# Substitutions in a minibinder against ARL2

The target was ADP-ribosylation factor-like protein 2 (ARL2), a small eukaryotic GTPase. The site spanned its N-terminal helix, its C-terminal tail and neighbouring loops, a mixture of hydrophobic side chains, charges and exposed backbone.

Target sequence: MGLLTILKKMKQKERELRLLMLGLDNAGKTTILKKFNGEDIDTISPTLGFNIKTLEHRGFKLNIWDVGGQKSLRSYWRNYFESTDGLIWVVDSADRQRMDCQRELQSLLVEERLAGATLLIFANKQDLPGALSSNAIREALELDSIRSHHWCIQGCSAVTGENLLPGIDWLLDDISSRIFTAD

Starting 63-residue binder: QDFFTDEEIEELVRAFRKRYDVDPPELIRIVRAWLRRRLRKIGMTDEEIERAIERVVRRIRSQ

Predicted starting complex, target first:
């Protein structure tokens, strides 16, 4: 049995996925994770390091790393890049025109350890008046220029839970689409 | 030591070209990352992984 055949049959390993959730401070990353799990979101503190949550969804074991987004903590993001299958970039849609949002995303896109990882952008806080639409955020972040990563943008609200599952389902579908025939 | 046969390398390169429409340097980055993740999971050392990847990278560059 050749090595490529072994890699193609790693179906059980492809069912355990490592997801890295990044975004600027106050983007709502920890709230998204807790709401998806049905956890209490009434008391959310700033993430000073990281949270790891293991979720089982659609027969997948999702290991989600929620890493702090304050400017002083962003230099530590690189410690979490290795072995990432999917990157979730969380955007505060009501915090208009933060220049570092686009700059930080662009830095992630050129990271060798993230090459080829599936990219989901959550345009979060759509429940707030004045939030930019997902299309406006798509334009502001220049997402259509991204060719090295399969990507999708999903407008959502961590507080209400709206559209969190559709985003995660797209992410799982894209990661699970085999480069080789699975059967 | 050859970890992939020539037939396996051709199949692998063909599959990545079908999934990613990018120039060879970017394709190499994607293939390298994908192989490192999987080969490490089956217990290959970093040295073995880089040797296995090198033949695949050479094939991509030569095409």
């Amino acid at each position: 049995m050749g090595l490529l055949t072994i890699l193609k049959k790693m179906k059980q390993k492809e069912r355990e996925l490592r997801l890295l959730m990044l975004g600027l401070d106050n983007a709502g990353k920890t709230t998204i994770l807790k709401k998806f799990n049905g956890e209490d979101i009434d008391t959310i503190s700033p993430t000073l390091g990281f949270n790891i949550k293991t979720l089982e969804h659609r027969g997948f074991k999702l290991n989600i790393w929620d890493v702090g987004g304050q400017k002083s903590l962003r230099s530590y993001w690189r410690n979490y890049f290795e072995s990432t299958d999917g990157l979730i970039w969380v955007v505060d849609s009501a915090d208009r025109q933060r220049m570092d949002c686009q700059r930080e995303l662009q830095s992630l896109l050129v990271e060798e350890r993230l090459a080829g990882a599936t990219l989901l952008i959550f345009a979060n806080k759509q429940d707030l008046p004045g939030a930019l639409s997902s299309n406006a955020i798509r334009e502001a972040l220049e997402l259509d220029s991204i060719r090295s990563h399969h990507w999708c943008i999903q407008g959502c609200s961590a507080v209400t839970g709206e559209n969190l599952l559709p985003g995660i389902d797209w992410l799982l579908d894209d990661i699970s689409s085999r480069i080789f025939t699975a059967d | 030591q050859d970890f992939f046969t020539d037939e396996e390398i051709e199949e692998l390169v063909r599959a990545f070209r079908k999934r990613y429409d990018v120039d060879p340097p970017e394709l190499i980055r994607i293939v390298r990352a994908w192989l490192r993740r999987r080969l490490r999971k089956i217990g290959m050392t970093d040295e073995e992984i880089e040797r296995a990847i090198e033949r695949v990278v050479r094939r991509i560059r030569s095409q």

All structures and binding outcomes here were computed predictions, and none was measured experimentally. Each mutant was built on and compared with the reference, meaning the best design up to that point. All substitutions were in the binder.

## Phe16Met

Introducing Phe16Met produced no real shift in predicted binding. In the binder's first helix, methionine packed against the target's Ile179 as phenylalanine had, suggesting that this hydrophobic contact did not need an aromatic ring. The starting design remained the reference.

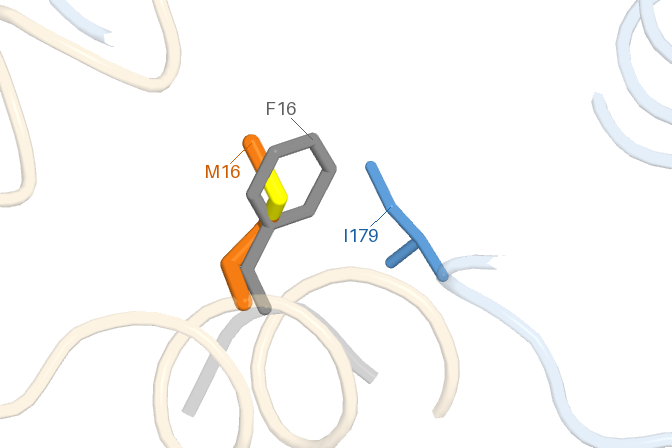
Phe16Met beside the target's Ile179, with the old side chain in gray, the new one in orange and target residues in blue. Only one of the repeated predictions is pictured each time, with dashes for its possible hydrogen bonds; the text goes by what most predictions agree on, which may be fewer bonds.

## Glu11Phe and Ala33Glu

The Glu11Phe and Ala33Glu mutant was predicted to bind on par with the reference. In the first helix, Glu11 had touched ARL2's Leu4 and formed a salt bridge with its Lys8, whereas Phe11 lay against its Phe180. In the second helix, Glu33 kept alanine's contact with the target's Ala115 and reached Arg113 and the like-charged Glu112. Gains and losses may have cancelled, and neither substitution was kept.

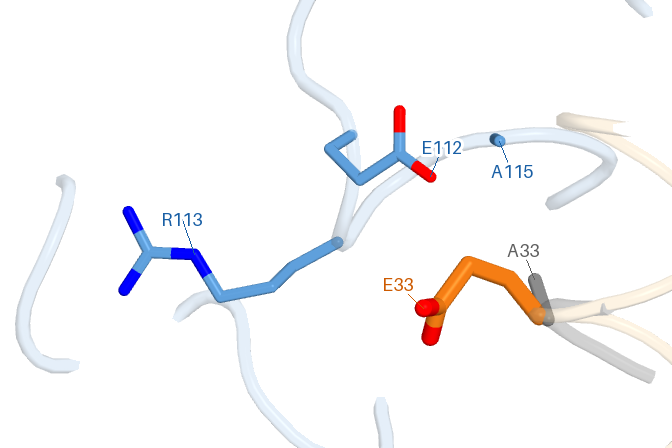
Ala33Glu with the target's Glu112, Arg113 and Ala115.

## Phe3Val and Trp34Glu

Together, Phe3Val and Trp34Glu appeared to leave predicted affinity much higher. Near the binder's N-terminus, Phe3 had grazed the target's Leu3, and Val3 grazed its Met1 and Ile6. In the second helix, Trp34 had packed against ARL2's Leu7, Ile179 and Phe180, of which Glu34 retained only Ile179.

The binder shifted position, with Arg19 gaining a hydrogen bond to the target's Thr118 and Arg37 one to the backbone of its Arg113. Removing aromatic bulk may have allowed a better fit, although neither substitution could be credited alone. This mutant became the reference.

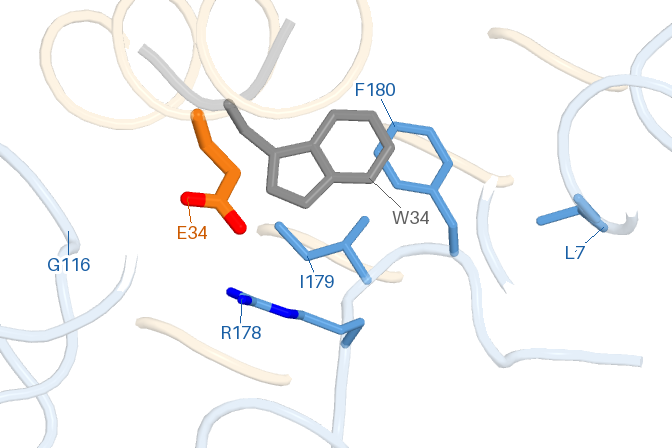
Trp34Glu among the target's Leu7, Arg178, Ile179 and Phe180.

## Phe16Ala

With Phe16Ala, the binder was likely poorer than the reference. Alanine still touched the target's Ile179, but nearby binder Arg19 traded hydrogen bonds to ARL2's Thr118 and Asp174 backbone for one to His150. Since methionine had been tolerated, position 16 probably needed hydrophobic bulk that a methyl group could not supply. The substitution was dropped.

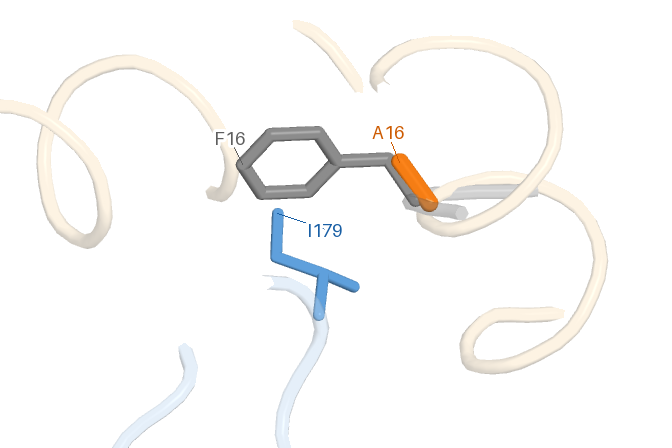
Phe16Ala next to the target's Ile179.

## Ala15Ile and Arg38Glu

Combining Ala15Ile and Arg38Glu decreased predicted affinity. Ile15, in the first helix, touched the target's Ile179 just as alanine had. In the second helix, Glu38 still lay against ARL2's Phe180, but exchanged arginine's salt bridge with Glu14 for one with Lys11 and came close to the acidic Asp85. That repulsion was a plausible cost, though isoleucine could also have contributed. Neither was retained.

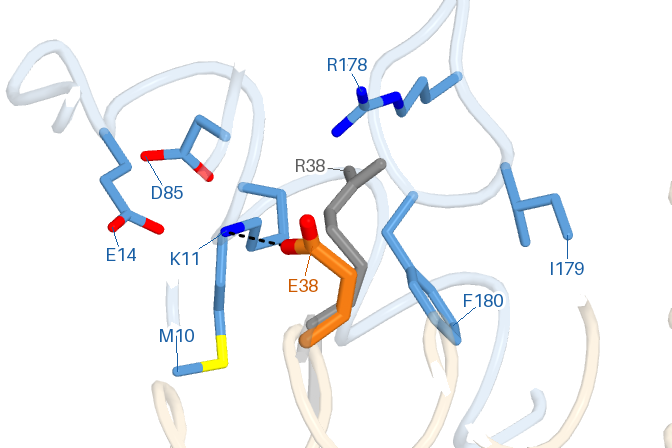
Arg38Glu with the target's Lys11, Glu14, Asp85 and Phe180.

## Glu8Gln, Leu12Ile, Arg38Glu and Leu39Gly

Given Glu8Gln, Leu12Ile, Arg38Glu and Leu39Gly, the mutant was expected to fall far short of the reference. It could not be placed reliably on the target, so its contacts were unknown. Previously, Glu8 had hydrogen-bonded to the backbone of ARL2's Leu3, Arg38 had paired with its Glu14, and Leu12, Arg38 and Leu39 had all touched its Phe180. Glycine removed a hydrophobic side chain and tends to destabilize helices, making Leu39Gly a reasonable suspect. The set was discarded.

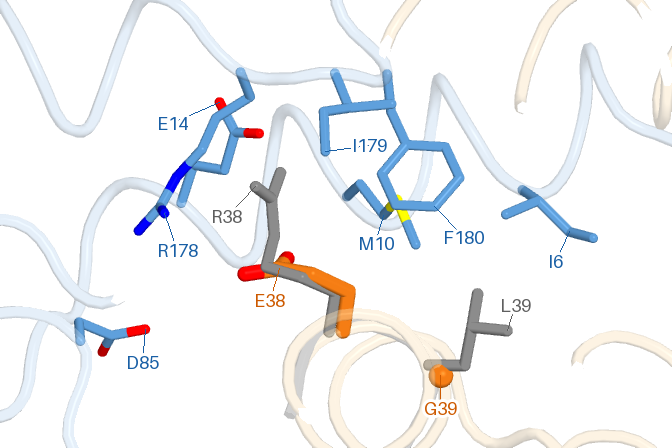
Arg38Glu and Leu39Gly, overlaid on the reference's pose, near the target's Met10, Glu14, Asp85 and Phe180.

## Phe16Ala, Glu34Trp, Arg38Glu and Val56Ala

Introducing Phe16Ala, Glu34Trp, Arg38Glu and Val56Ala brought a decline in predicted binding. Ala16 lost steady contact with the target's Ile179, and Glu38 again paired with its Lys11 near Asp85. The restored Trp34 touched ARL2's Phe180 as well as Ile179, while position 56, in the third helix, stayed off the interface. Phe16Ala had been unfavorable alone, so the decline said little about tryptophan. The reference stood.

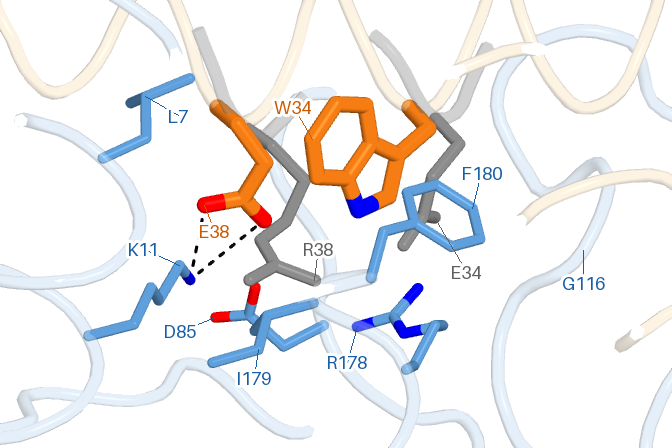
Arg38Glu and Glu34Trp with the target's Lys11, Asp85, Ile179 and Phe180.

## Ala15Phe

The Ala15Phe mutant was predicted to bind about as well as the reference. The ring added the target's Arg178 to alanine's contact with Ile179, but binder Arg19 lost its own contact with that isoleucine, perhaps offsetting the gain. Position 15 thus seemed to have room for bulk without rewarding it, and alanine stayed.

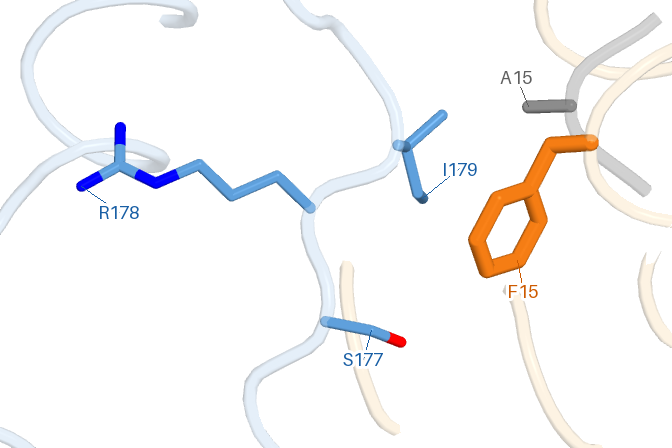
Ala15Phe alongside the target's Ser177, Arg178 and Ile179.

## Arg38Gln

Arg38Gln left modelled affinity higher. Glutamine kept the contact with ARL2's Phe180 and gave up the salt bridge to its Glu14, while binder Glu8 regained contact with the target's Gly2. The surrounding target surface carried both charges, with Lys11 and Arg178 near Glu14 and Asp85. A neutral polar side chain may therefore have suited it better than arginine or glutamate. Gln38 was carried forward in the new reference.

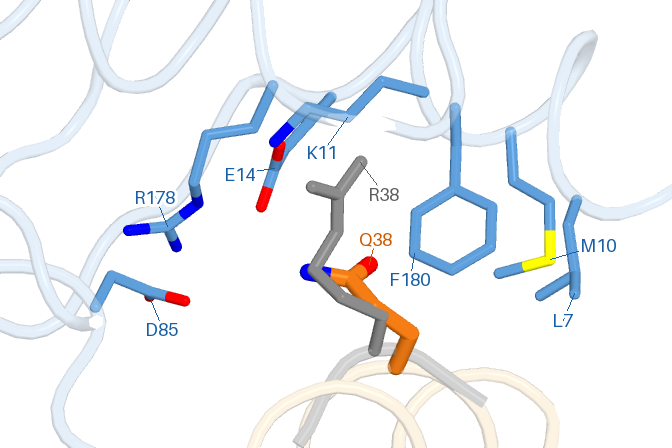
Arg38Gln among the target's Lys11, Glu14, Asp85, Arg178 and Phe180.

## Gln38Met

Gln38Met made for a likely poorer binder than the reference. Methionine kept the target's Phe180 and also reached its Met10 and Lys11, so the amount of packing did not explain the result. Neutrality alone seemed insufficient, possibly because the charged surroundings favored an amide that could hydrogen-bond with water. Glutamine was retained.

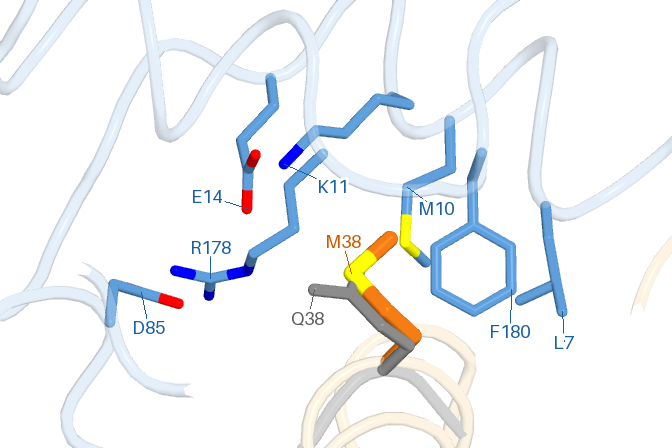
Gln38Met with the target's Met10, Lys11 and Phe180.

## Tyr20Met, Arg29Lys, Arg37Tyr and Lys41Tyr

The combination of Tyr20Met, Arg29Lys, Arg37Tyr and Lys41Tyr sharply decreased predicted affinity. No dependable binding arrangement emerged. In the reference, loop residue Tyr20 had lain against ARL2's Gly116 and Ser148. Along the second helix, Arg29 had touched the target's Glu112, Arg37 had hydrogen-bonded to its backbone at Arg113 and Ala115, and Lys41 had paired with its Asp85. Tyrosines were probably poor replacements for the last two basic side chains, but blame could not be apportioned. None was kept.

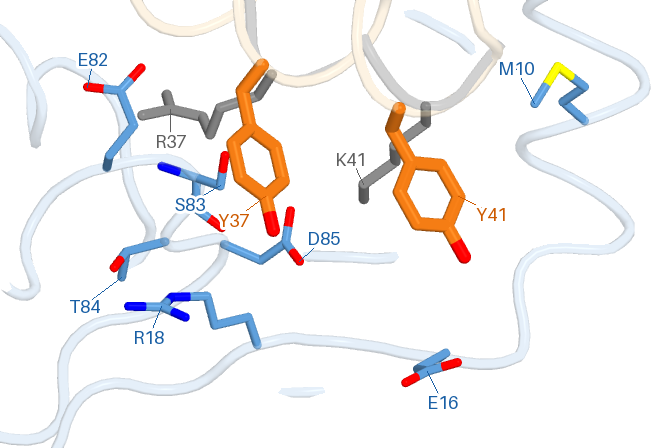
Arg37Tyr and Lys41Tyr, overlaid on the reference's pose, near the target's Glu82, Ser83, Thr84 and Asp85.

## Glu8Gln and Leu12Ile

Given only Glu8Gln and Leu12Ile, the mutant was expected to equal the reference. Gln8 rested against the target's Leu3 in place of glutamate's backbone hydrogen bond, and Ile12 preserved the contact with its Phe180. This tolerance pointed to positions 38 and 39 in the earlier mutant that included this pair. Other Arg38Glu mutants had still docked, which strengthened the suspicion of Leu39Gly. The reference was unchanged.

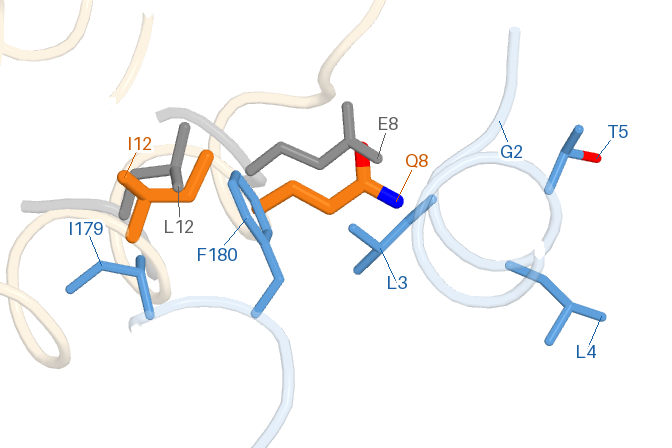
Glu8Gln and Leu12Ile with the target's Gly2, Leu3 and Phe180.

## Asp2Asn, Asp21Pro, Pro24Gln and Pro25Glu

Introducing Asp2Asn, Asp21Pro, Pro24Gln and Pro25Glu improved predicted binding. Unlike aspartate, Asn2 lightly touched ARL2's Leu3 and Ile6. In the loop after the first helix, Pro21 lost a backbone hydrogen bond to the target's Arg147 and only brushed it. Positions 24 and 25, opening the second helix, made no lasting target contact before or after.

Elsewhere, binder Val3 gained a backbone-to-backbone hydrogen bond with ARL2's Leu3, and Glu8 gained hydrogen bonds to its Thr5. Closer pairing of the N-termini, or a reshaped turn, may have been responsible. All four substitutions entered the reference together.

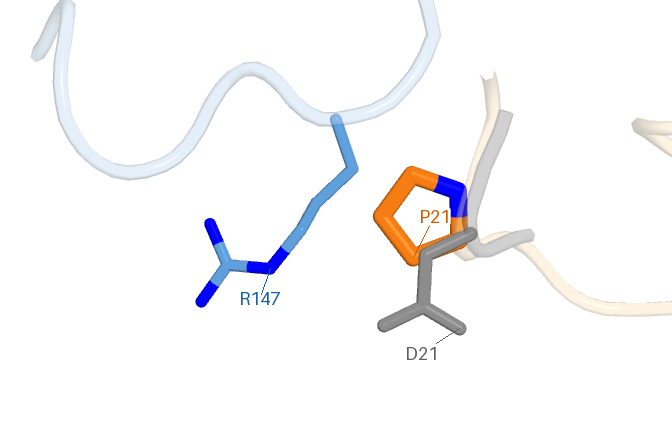
Asp21Pro beside the target's Arg147.

## Asn2Asp and Phe16Ala

The Asn2Asp and Phe16Ala mutant was predicted to bind more weakly than the reference. Asp2 lost asparagine's light contacts, and Ala16 scarcely reached the target's Ile179. Binder Val3 lost its backbone bond to ARL2's Leu3, and Glu8 its bond to the Thr5 side chain. This fitted a role for Asn2, but Phe16Ala could have accounted for the decline by itself. Both were dropped.

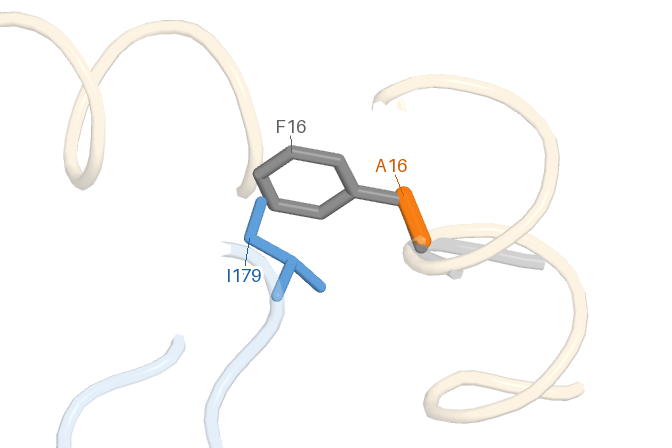
Phe16Ala and the target's Ile179.

## Tyr20Phe

Tyr20Phe seemed to leave predicted affinity where it was. The ring still packed against the target's Gly116 and Ser148, while the hydrogen bond to the Gly116 backbone disappeared. The hydroxyl therefore appeared dispensable, although tyrosine stayed in the reference.

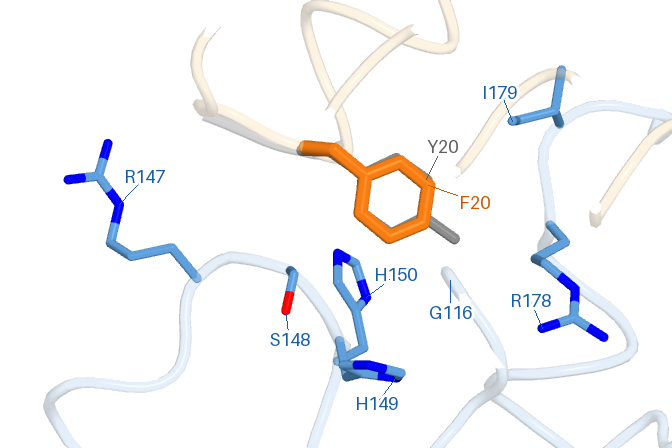
Tyr20Phe with the target's Gly116, Ser148 and His150.

## Phe4Tyr, Arg29Leu, Arg40Phe and Ile42Met

Phe4Tyr, Arg29Leu, Arg40Phe and Ile42Met together made for a likely much poorer binder. In the N-terminal loop, Tyr4 kept ARL2's Leu3 but lost its Leu4 and Leu7, perhaps because a hydroxyl suited that hydrophobic patch badly. Leu29 touched the target's Glu112 instead of hydrogen-bonding to its Val110 backbone. Later in the second helix, Phe40 forfeited the salt bridge with ARL2's Glu82, and Met42 exchanged its Leu7 for Ile6 while keeping Met10. These losses may have added up, and the set was discarded.

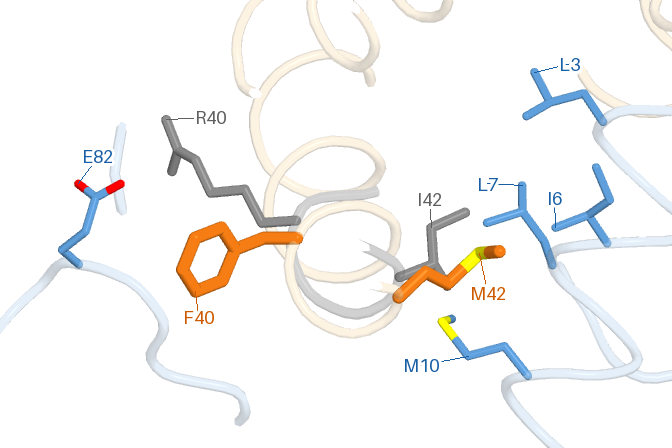
Ile42Met and Arg40Phe with the target's Ile6, Leu7, Met10 and Glu82.

## The resulting design

The best design carried Asp2Asn, Phe3Val, Asp21Pro, Pro24Gln, Pro25Glu, Trp34Glu and Arg38Gln. It was predicted to bind far better than the starting design, with a confidently modelled interface in which Glu34 formed a salt bridge with the target's Arg178.

Final sequence: QNVFTDEEIEELVRAFRKRYPVDQEELIRIVRAELRRQLRKIGMTDEEIERAIERVVRRIRSQ

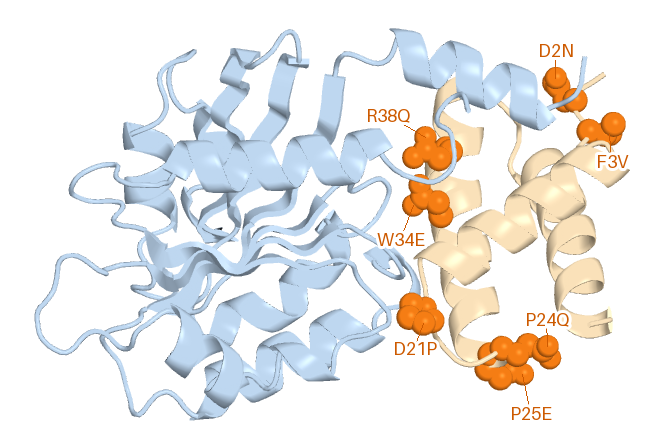
The final complex, with the target in pale blue, the binder in pale orange and side chains differing from the start as orange spheres.

## What the predictions favored

The predictions favored hydrophobic cover at both ends of ARL2. Binder Phe4, Leu39 and Ile42 covered the target's N-terminal helix, while Leu12, Phe16 and Leu35 covered Ile179 and Phe180 in its tail. Position 16 accepted phenylalanine or methionine, and position 20 either tyrosine or phenylalanine.

Polar contacts surrounded this packing. Binder Arg19, Arg40 and Lys41 paired with the target's Asp174, Glu82 and Glu14/Asp85 respectively, and Glu8, Arg29 and Arg37 bonded to its backbone, though none was tested alone. The mixed charges around position 38 favored neutral, polar glutamine. Val3 with Glu34 was favored as a pair, and Asn2, Pro21, Gln24 and Glu25 as a set.

The predictions argued against alanine at 16 and methionine at 38. On evidence from combined substitutions, they also discouraged glutamate at 38, glycine at 39 and aromatic replacements for the second helix's basic residues. Extra packing or a salt bridge did not by itself ensure stronger predicted binding.